# Nanobody side chains at the surface of a GP-PDE domain

A proline in one of the target's loops is the landmark of this site: in the starting model, aromatic and aliphatic side chains from the nanobody gather around its ring, with several target arginines nearby. The target is a GP-PDE domain-containing protein from Gammaproteobacteria, and the binder is a 120-residue nanobody (VHH).

Target sequence: MSASRLLSPLPDLIAQRGNAEEYPENTLPALRSALDLGARHVAFDVQLSADRQPVLLNDANLKRMTGLDRSALAMTWPQLAEVSVSEPDRFQQKYTDIGVPTLAQAVSLIGTHPAVTAFVEIKRASLRVFGADVVVRKICEVLKPVVRQCVLVSRDLAAVHHVRQISSYRVGWILSEYSNLSALKSEALVPDYLLCDQELLTDTSAQLWRGPWRWAILNVSSREAAAQLAARGARLVATTAYRKVLREFKSNAP

Starting binder sequence: EVQLVESGGGLVQPGGSLTLSCAASGFTSSIYYMAWYRQAPGKKRELVAGVSRDGDTNYMDSVKGRFTISRDNAKNSVYLQMNSLRAEDTAVYYCAAFRRDGFDRILGYWGQGTLVTVSS

Folding the sequences together gives this model.
Amino acid sequence: MSASRLLSPLPDLIAQRGNAEEYPENTLPALRSALDLGARHVAFDVQLSADRQPVLLNDANLKRMTGLDRSALAMTWPQLAEVSVSEPDRFQQKYTDIGVPTLAQAVSLIGTHPAVTAFVEIKRASLRVFGADVVVRKICEVLKPVVRQCVLVSRDLAAVHHVRQISSYRVGWILSEYSNLSALKSEALVPDYLLCDQELLTDTSAQLWRGPWRWAILNVSSREAAAQLAARGARLVATTAYRKVLREFKSNAP
Amino acid sequence: EVQLVESGGGLVQPGGSLTLSCAASGFTSSIYYMAWYRQAPGKKRELVAGVSRDGDTNYMDSVKGRFTISRDNAKNSVYLQMNSLRAEDTAVYYCAAFRRDGFDRILGYWGQGTLVTVSS
């Protein structure tokens, strides 16, 4: 069928760190907002506190999210529970009563939406500090009530292998480079998902590596980019601008 | 019971040809991706070629232009036509089939392998 006569279908849309454009990322309000908008896919990041409480955070250091120049990995959960997540560079003083969520709180929220898939990222900083076995076991334990809704993802390939070895969770590998070596490792791993930041895809016309996995392309902020990626084999795209991109998807649906 | 049975391996001279076949049986749902992997002595198993249910193919670089993968969806069979064989193609060749279960998890199934030896 000629490409000029058939528009590519749009990929599925992941609310990356929740509705992060409107709320501080990786917070319960951000996740709840995405779910209220009808998101069928959400993604969020998990770190461990010093006493091994899984919490929702991308950065190990709290400066960007709270203004506090301190590592969350060196704070106990009671200490972290006192910290407000305002994301001051983006929101100044708009959000004053939002805390760092525990993974258990995210699980409770996701569980009220049984059709939603959560992409749960295991961060390398926590893996380095606590070791993969500790981090993976703790996250798997907390996610158990929603095991069928989760895909555990990481940039750390060994952590992805470990999840597969000790559990029945679906897994994804987040590429740090789009290279022949990464393709060979993907072919050996055979993950349920391969994930990649669109900035790593420098050849804008090439098909994504074929295989039994589904592709999710991260940091996609427009319908046009999403459609081009879908034509190249992307099943999903993730965006921090969930409401904006969702509106674009709906306004020009074929 | 799920089974993948390879055939067609053997001894061949450099520059020769072989066709590998794999018949998949016992699947209760559709197989959406089939592939040939190979493992040479002392080396890791590597993907040679794959084909989707829709016929989209992919090949490792060293076999492009020499090998052709195809499948027959009605028979759940996959074939690898190997031309212009080289000594470095010597390996045990494994058939693989992939489906997704009811929870969208990939399930991979593997054959026992068939030996291809390329030597004079």
């Amino acid at each position: 069928m000629s490409a000029s006569r058939l528009l590519s279908p749009l990929p599925d849309l992941i609310a990356q760190r929740g509705n992060a454009e409107e709320y501080p990322e990786n917070t319960l309000p951000a996740l709840r907002s995405a779910l209220d908008l009808g998101a069928r896919h959400v993604a969020f990041d998990v770190q461990l506190s010093a006493d091994r409480q899984p919490v929702l955070l991308n950065d190990a250091n709290l400066k960007r999210m709270t203004g506090l120049d301190r590592s969350a990995l060196a704070m106990t959960w009671p200490q972290l529970a006192e910290v407000s997540v305002s994301e001051p560079d983006r929101f100044q003083q708009k959000y004053t009563d939002i805390g760092v969520p525990t993974l258990a709180q995210a699980v409770s929220l996701i569980g009220t939406h049984p059709a939603v898939t959560a992409f749960v990222e295991i961060k390398r900083a926590s893996l380095r500090v606590f070791g993969a076995d500790v981090v993976v076991r703790k996250i798997c334990e907390v996610l158990k009530p929603v095991v069928r809704q989760c895909v555990l993802v990481s940039r750390d390939l060994a952590a992805v292998h470990h999840v597969r070895q000790i559990s029945s969770y679906r897994v994804g590998w987040i590429l740090s480079e789009y290279s022949n070596l990464s393709a060979l490792k993907s072919e050996a791993l055979v993950p349920d998902y391969l994930l990649c930041d669109q900035e790593l895809l420098t050849d804008t016309s090439a098909q994504l590596w074929r295989g039994p996995w589904r592709w999710a392309i991260l940091n996609v902020s427009s319908r046009e980019a999403a459609a081009q990626l879908a034509a190249r084999g992307a099943r999903l795209v993730a965006t921090t601008a969930y409401r904006k991109v969702l509106r674009e998807f709906k306004s020009n649906a074929p | 019971e799920v089974q993948l049975v390879e055939s067609g391996g053997g001894l061949v001279q450099p520059g020769g040809s072989l066709t590998l076949s794999c018949a998949a049986s016992g699947f209760t749902s559709s197989i959406y991706y089939m592939a040939w992997y190979r493992q040479a002595p002392g080396k890791k198993r590597e993907l040679v070629a794959g084909v989707s249910r829709d016929g989209d193919t992919n090949y490792m670089d060293s076999v492009k232009g020499r090998f052709t993968i195809s499948r027959d969806n009605a028979k759940n069979s996959v074939y690898l036509q190997m031309n212009s064989l080289r000594a470095e193609d010597t390996a045990v060749y494994y058939c693989a089939a992939f489906r997704r279960d009811g929870f969208d998890r990939i399930l991979g199934y593997w054959g026992q392998g068939t030996l291809v030896t390329v030597s004079s």

All structures and binding effects described here come from computation, not measurement. Residues are numbered sequentially along each chain, without an antibody numbering scheme. Each mutant is made from, and compared with, the best design so far, called the parent.

## CDR3 and the target's arginine-rich surface

Binder Asp104 forms salt bridges with target Arg170 and Arg214 and a hydrogen bond with Tyr193. Does glycine in place of Asp104 improve predicted affinity?

Result: No, predicted affinity falls sharply. Glycine only grazes target Arg170 and Asp192, and binder Tyr37 loses its hydrogen bond to the backbone of target Glu187. Removing the charge partner of the arginines is the likely cost.

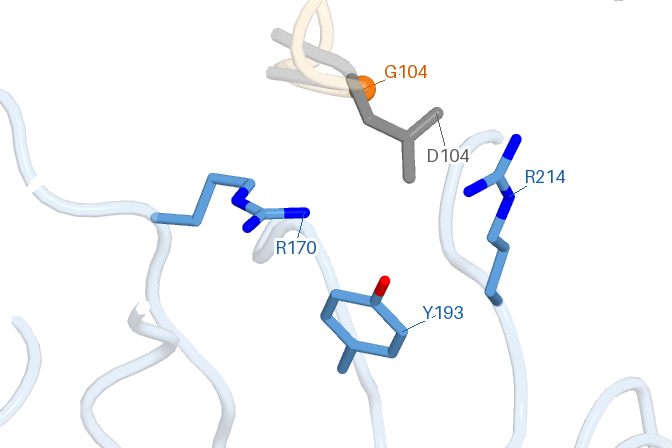
Glycine in place of Asp104 near target Arg170, Tyr193 and Arg214, with the old side chain in gray, the new residue in orange and target residues in blue. Here and below, any dashes link polar atoms that lie close in one sampled model; the description keeps to bonds found in a majority of the models.

Binder Phe98 rests against target Val190 and Pro212. True or false: tryptophan in place of Phe98 weakens predicted binding.

Result: True, binding is modelled as weaker. Tryptophan reaches the same partners, so its larger ring may add bulk without adding useful contact.

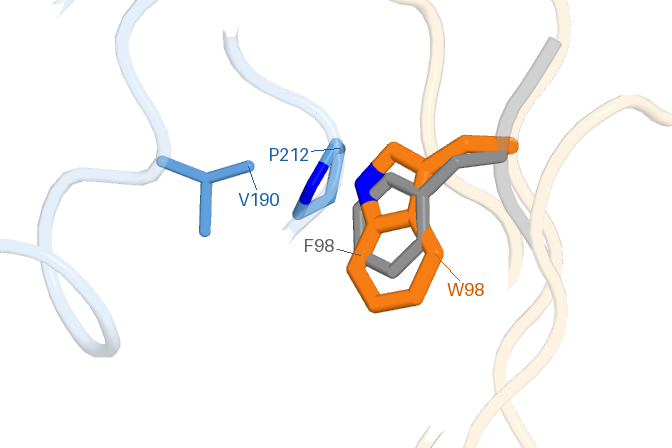
Tryptophan in place of Phe98, with target Val190 and Pro212.

Consider glutamate in place of binder Asp104, the partner of target Arg170, Tyr193 and Arg214. Does it raise, lower or preserve predicted binding?

Result: It lowers predicted binding. Of those contacts, only the salt bridge to Arg214 survives, and binder Tyr37 again loses its backbone bond. The charge is the same, so the extra methylene probably misplaces the carboxylate.

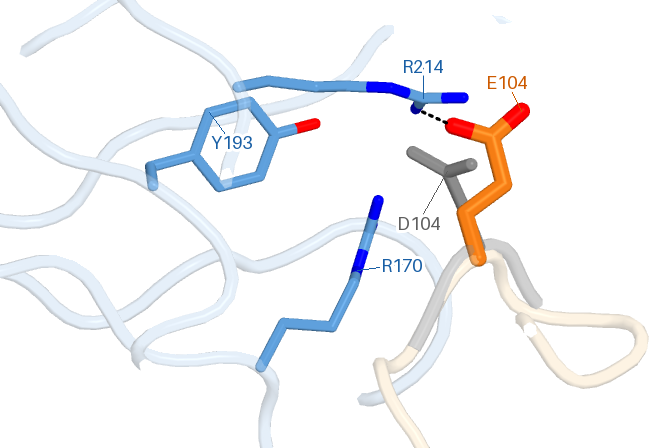
Glutamate in place of Asp104, with target Arg170, Tyr193 and Arg214.

Binder Phe103 lies against target Arg148. Is glutamate in place of Phe103 expected to increase affinity?

Result: No, expected affinity drops steeply. The mutant cannot be placed reliably on the target, so there are no contacts to explain the loss. A nearby arginine is no guarantee that an acid will help.

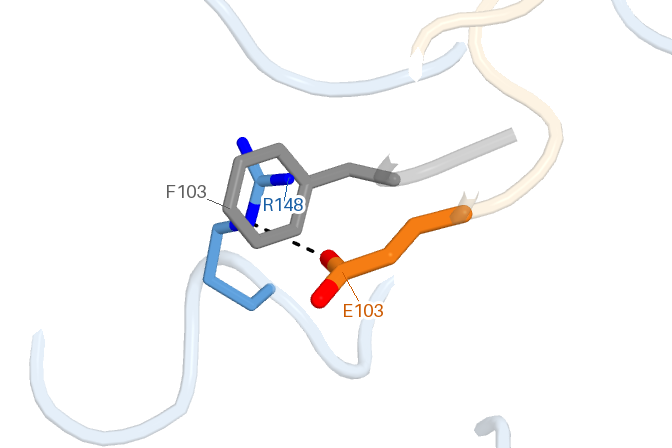
Glutamate in place of Phe103, with target Arg148.

## CDR1, CDR3 and the loop around target Pro212

Binder Tyr33, in CDR1, covers target Gly211 and Pro212, while Asp104 pairs with target Arg170 and Arg214. True or false: tryptophan in place of Tyr33, together with glycine in place of Asp104, weakens predicted binding.

Result: False, predicted binding strengthens, and this double mutant becomes the parent. Trp33 keeps the tyrosine's contacts and extends to target Arg210, against which binder Asn58 no longer packs. Gly104 again makes only glancing contact. Since glycine alone is strongly unfavorable, the gain points to tryptophan, whose broader ring probably covers the loop better.

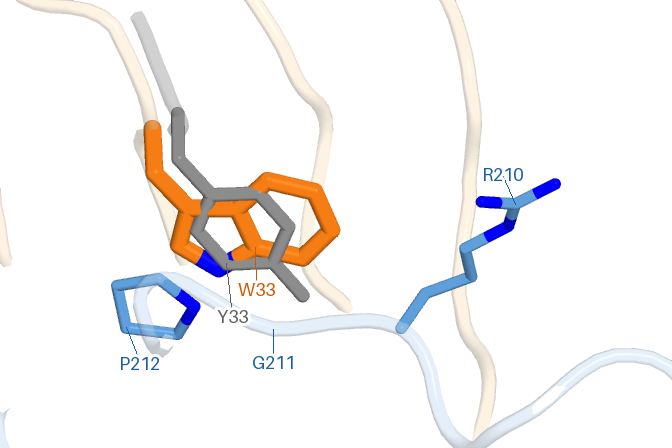
Tryptophan in place of Tyr33, with target Arg210, Gly211 and Pro212.

Consider tryptophan in place of Tyr32, a CDR1 residue that touches target Pro212 and hydrogen-bonds to its backbone. Does modelled binding rise, fall or hold?

Result: Modelled binding holds about level, and the parent is kept. Tryptophan still meets Pro212 but lacks the hydrogen bond, which suggests that this bond contributes little.

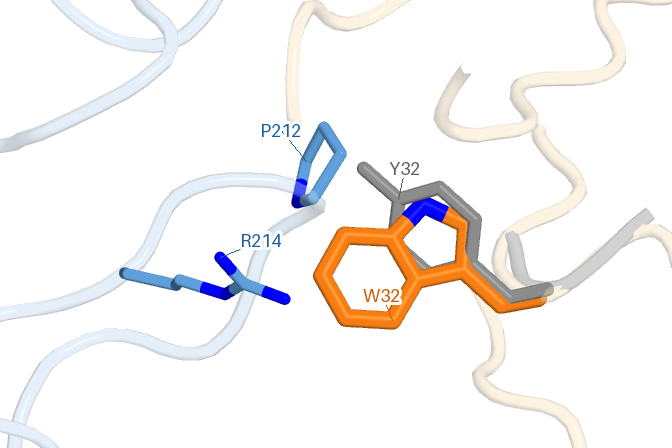
Tryptophan in place of Tyr32, with target Pro212 and Arg214.

## Contacts with the target's backbone

In the current parent, Asn58 of CDR2 hydrogen-bonds to the backbone of target Arg210. Does isoleucine in place of Asn58 bring a gain in computed affinity?

Result: No, computed affinity is much lower. Isoleucine leans on Arg210, but its hydrocarbon side chain cannot form a hydrogen bond. Packing appears to be a poor substitute for the polar contact.

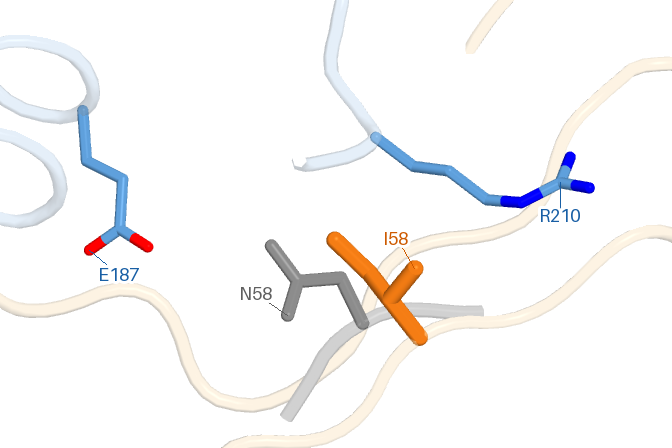
Isoleucine in place of Asn58, with target Glu187 and Arg210.

Ile106 of CDR3 nestles against target Val190, Asp192 and Pro212, and its backbone hydrogen-bonds to Asp192. True or false: threonine in place of Ile106 gives a weaker predicted binder.

Result: True, predicted binding weakens. Threonine keeps the backbone bond and adds a hydrogen bond to Asp192, but gives up the packing. Here nonpolar bulk seems to be worth more than an added polar contact.

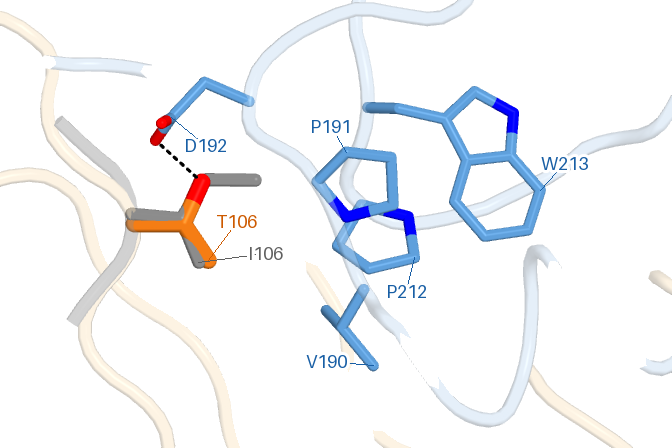
Threonine in place of Ile106, with target Val190, Pro191, Asp192, Pro212 and Trp213.

Consider histidine in place of Arg105, a CDR3 residue that lies along target Ser168 and Arg170 and hydrogen-bonds to the Ser168 backbone. Does it raise, lower or preserve expected binding?

Result: It lowers expected binding greatly. Histidine retains the hydrogen bond and the Arg170 contact but no longer packs against Ser168. Its shorter reach may matter, although so modest a contact change does not fully explain the drop.

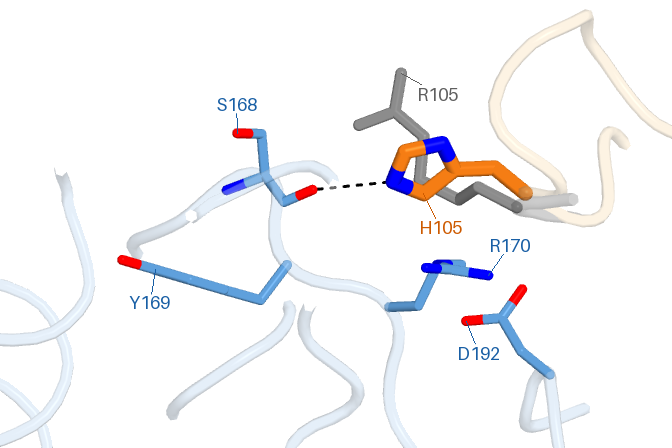
Histidine in place of Arg105, with target Ser168, Tyr169, Arg170 and Asp192.

## Along the target from Arg210 to Arg214

Asp56 of CDR2 forms a salt bridge with target Arg210 in the starting design, but has no stable target contact in the current parent. Does glycine in place of Asp56 improve predicted affinity?

Result: Yes, predicted affinity improves, and Gly56 joins Trp33 and Gly104 in the parent. Glycine only brushes Arg210, so direct contacts do not account for the gain. A more flexible CDR2 is one possible reason.

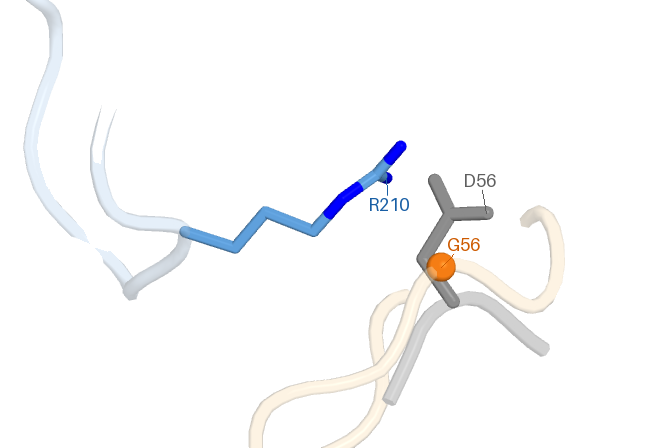
Glycine in place of Asp56, with target Arg210.

Binder Tyr32 still touches target Pro212 and bonds to its backbone. True or false: proline in place of Tyr32 weakens modelled binding.

Result: False, modelled binding is stronger, and Pro32 is carried forward in the new parent. Proline makes no lasting target contact, but binder Arg100 regains a hydrogen bond to the backbone of target Asp192, also seen in the starting design. The benefit may be indirect, with proline restricting the shape of CDR1.

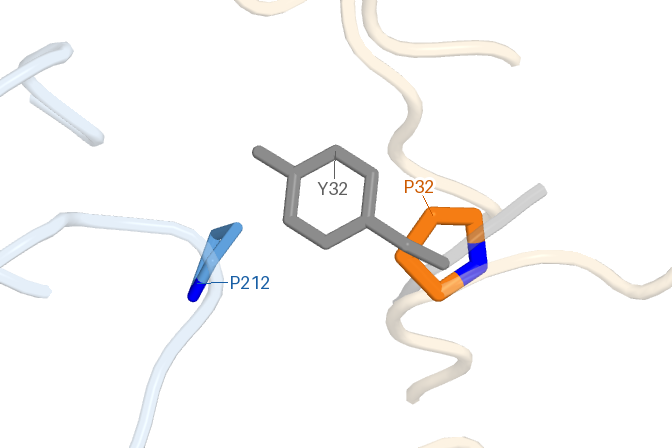
Proline in place of Tyr32, with target Pro212.

Consider histidine in place of Arg100. This CDR3 arginine hydrogen-bonds to the backbones of target Asp192 and Pro212, and lies against target Arg214 despite their like charges. Does predicted binding rise, fall or hold?

Result: Predicted binding falls. Histidine keeps only the bond to Pro212. Arginine's reach and hydrogen-bond donors apparently outweigh any repulsion from Arg214.

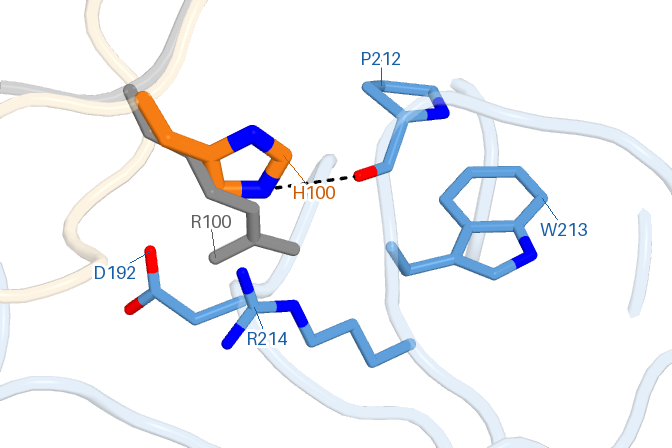
Histidine in place of Arg100, with target Asp192, Pro212, Trp213 and Arg214.

Binder Asn58 bonds to the target backbone at Arg210, and binder Arg100 does so at Asp192 and Pro212. Does threonine in place of Asn58, combined with asparagine in place of Arg100, increase computed affinity?

Result: No, computed affinity decreases. Thr58 scarcely reaches Arg210, Asn100 has no consistent partner, and binder Ile106 loses its contact with target Val190. The missing backbone bonds are a plausible cause, but the loss cannot be assigned to either replacement alone.

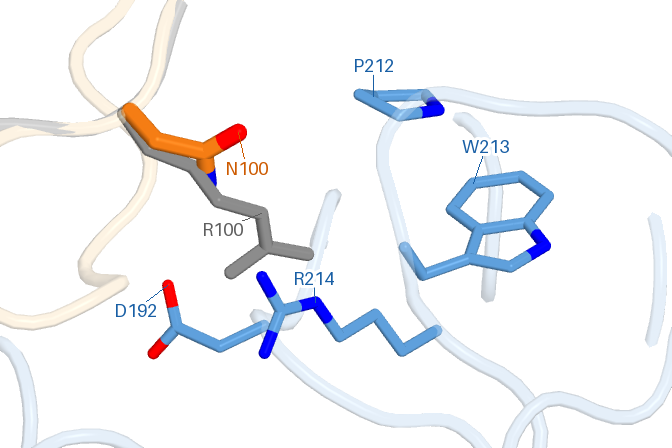
Asparagine in place of Arg100, with target Asp192, Pro212, Trp213 and Arg214.

## CDR2 between target Glu187 and Arg210

The parent retains Asn58 and its bond to the backbone of target Arg210. True or false: phenylalanine in place of Asn58 weakens expected binding.

Result: True, expected binding is far weaker. The ring settles against Glu187 in a target helix, the Arg210 bond disappears, and binder Tyr37 loses its bond to the Glu187 backbone. As with isoleucine, the lack of a side-chain donor probably hurts.

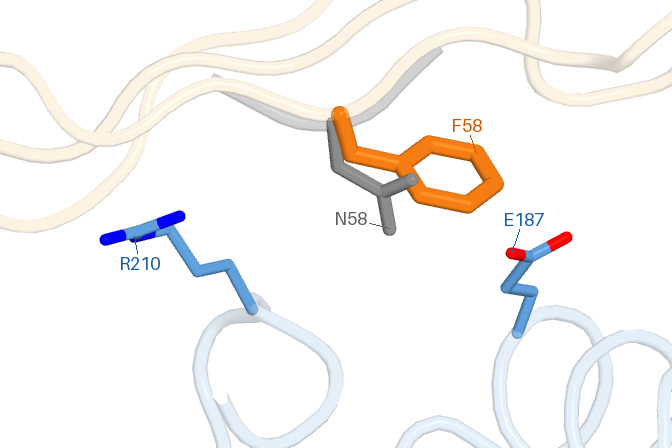
Phenylalanine in place of Asn58, with target Glu187 and Arg210.

Consider lysine in place of Asn58, the binder's link to that same Arg210 backbone. Does it raise, lower or preserve predicted binding?

Result: It roughly preserves predicted binding, and the parent keeps asparagine. Lysine maintains the backbone bond, lies against target Glu187 and Arg210, and forms a salt bridge with Glu187. The backbone bond seems to be what this position needs, since the added contacts bring no clear gain.

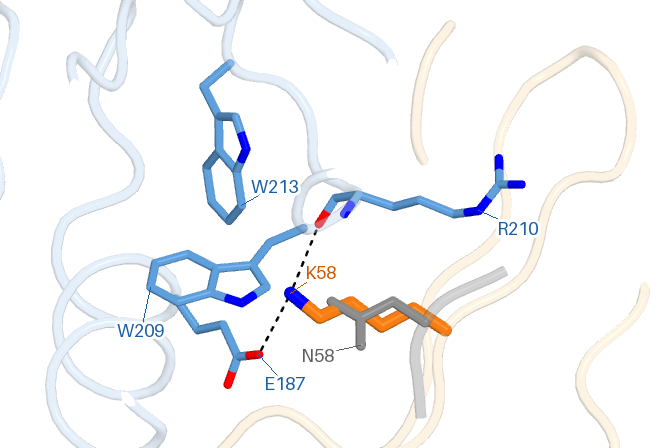
Lysine in place of Asn58, with target Glu187, Trp209, Arg210 and Trp213.

## Aromatic side chains of CDR1 and CDR3

Binder Trp33 spans target Arg210, Gly211 and Pro212. Does tyrosine in place of Trp33 improve modelled affinity?

Result: No, modelled affinity is greatly reduced. Tyrosine covers only Gly211 and Pro212, and binder Asn58 loses its backbone bond. A new salt bridge from binder Asp54 to target Arg210 does not compensate. Tryptophan probably both covers the loop and helps hold it where Asn58 can bond.

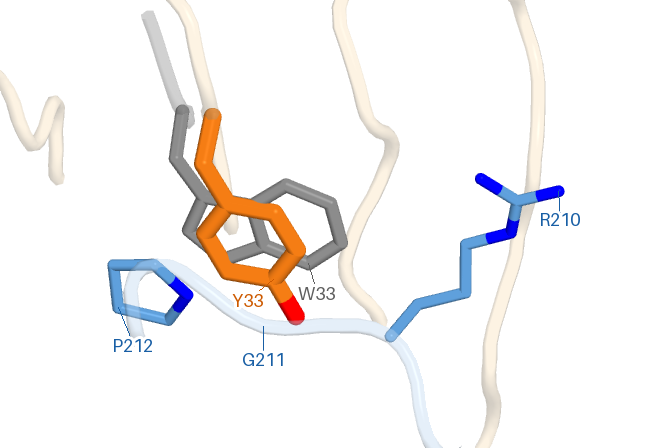
Tyrosine in place of Trp33, with target Arg210, Gly211 and Pro212.

Binder Phe103 rests on target Arg148, and in this parent its backbone hydrogen-bonds to target Arg170. True or false: glutamine in place of Phe103 weakens predicted binding.

Result: False, predicted binding barely shifts, and the parent stays. Glutamine keeps both contacts, so an aromatic ring seems dispensable. The contrast with the similarly sized glutamate suggests that negative charge is the problem, although those mutants have different parents.

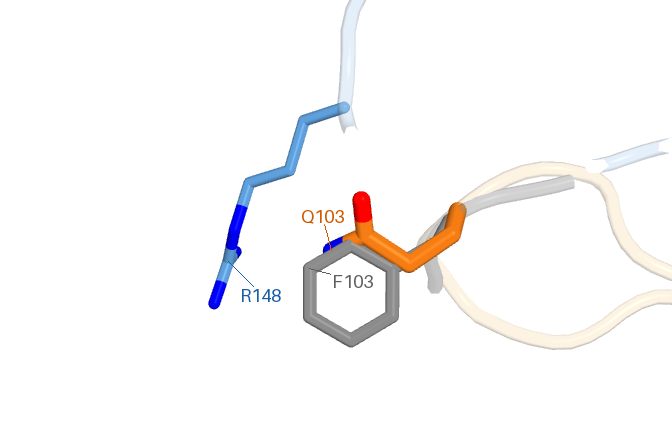
Glutamine in place of Phe103, with target Arg148.

## The whole interface

The best design overall carries Pro32, Trp33, Gly56 and Gly104. Its interface is modelled with confidence, and it is predicted to bind far better than the starting design.

Final binder sequence: EVQLVESGGGLVQPGGSLTLSCAASGFTSSIPWMAWYRQAPGKKRELVAGVSRDGGTNYMDSVKGRFTISRDNAKNSVYLQMNSLRAEDTAVYYCAAFRRDGFGRILGYWGQGTLVTVSS

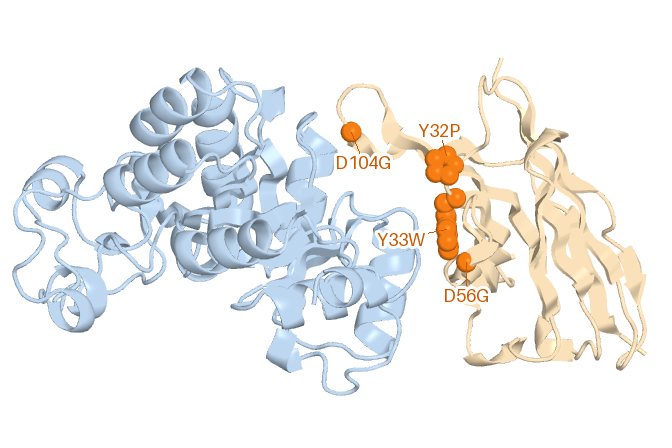
The final complex, with the target in pale blue, the binder in pale orange and the side chains that differ from the start as orange spheres.

The predictions favor a binder that surrounds target Pro212 with well-fitted hydrophobic side chains: tryptophan over tyrosine at 33, phenylalanine over tryptophan at 98, and isoleucine over threonine at 106. They also favor donors that reach the target backbone, namely asparagine or lysine at 58 and arginine at 100, along with a long arginine at 105 lying across target Ser168 and Arg170. The binder's framework Tyr37 and Leu47 contact target Glu187, though no mutant replaces them.

Elsewhere on the binder, proline at 32 and glycine at 56 are preferred despite making little or no contact, and position 103 accepts phenylalanine or glutamine. Gly104 comes along with Trp33 and has no demonstrated benefit: in the starting design aspartate outranks both glycine and glutamate, and it is untested alongside Trp33.

The predictions argue against hydrophobic residues at 58, glutamate at 103, and histidine in place of the arginines at 100 and 105. They favor preserving the packing and backbone hydrogen bonds around the target's proline loop over trading them for new polar contacts between side chains.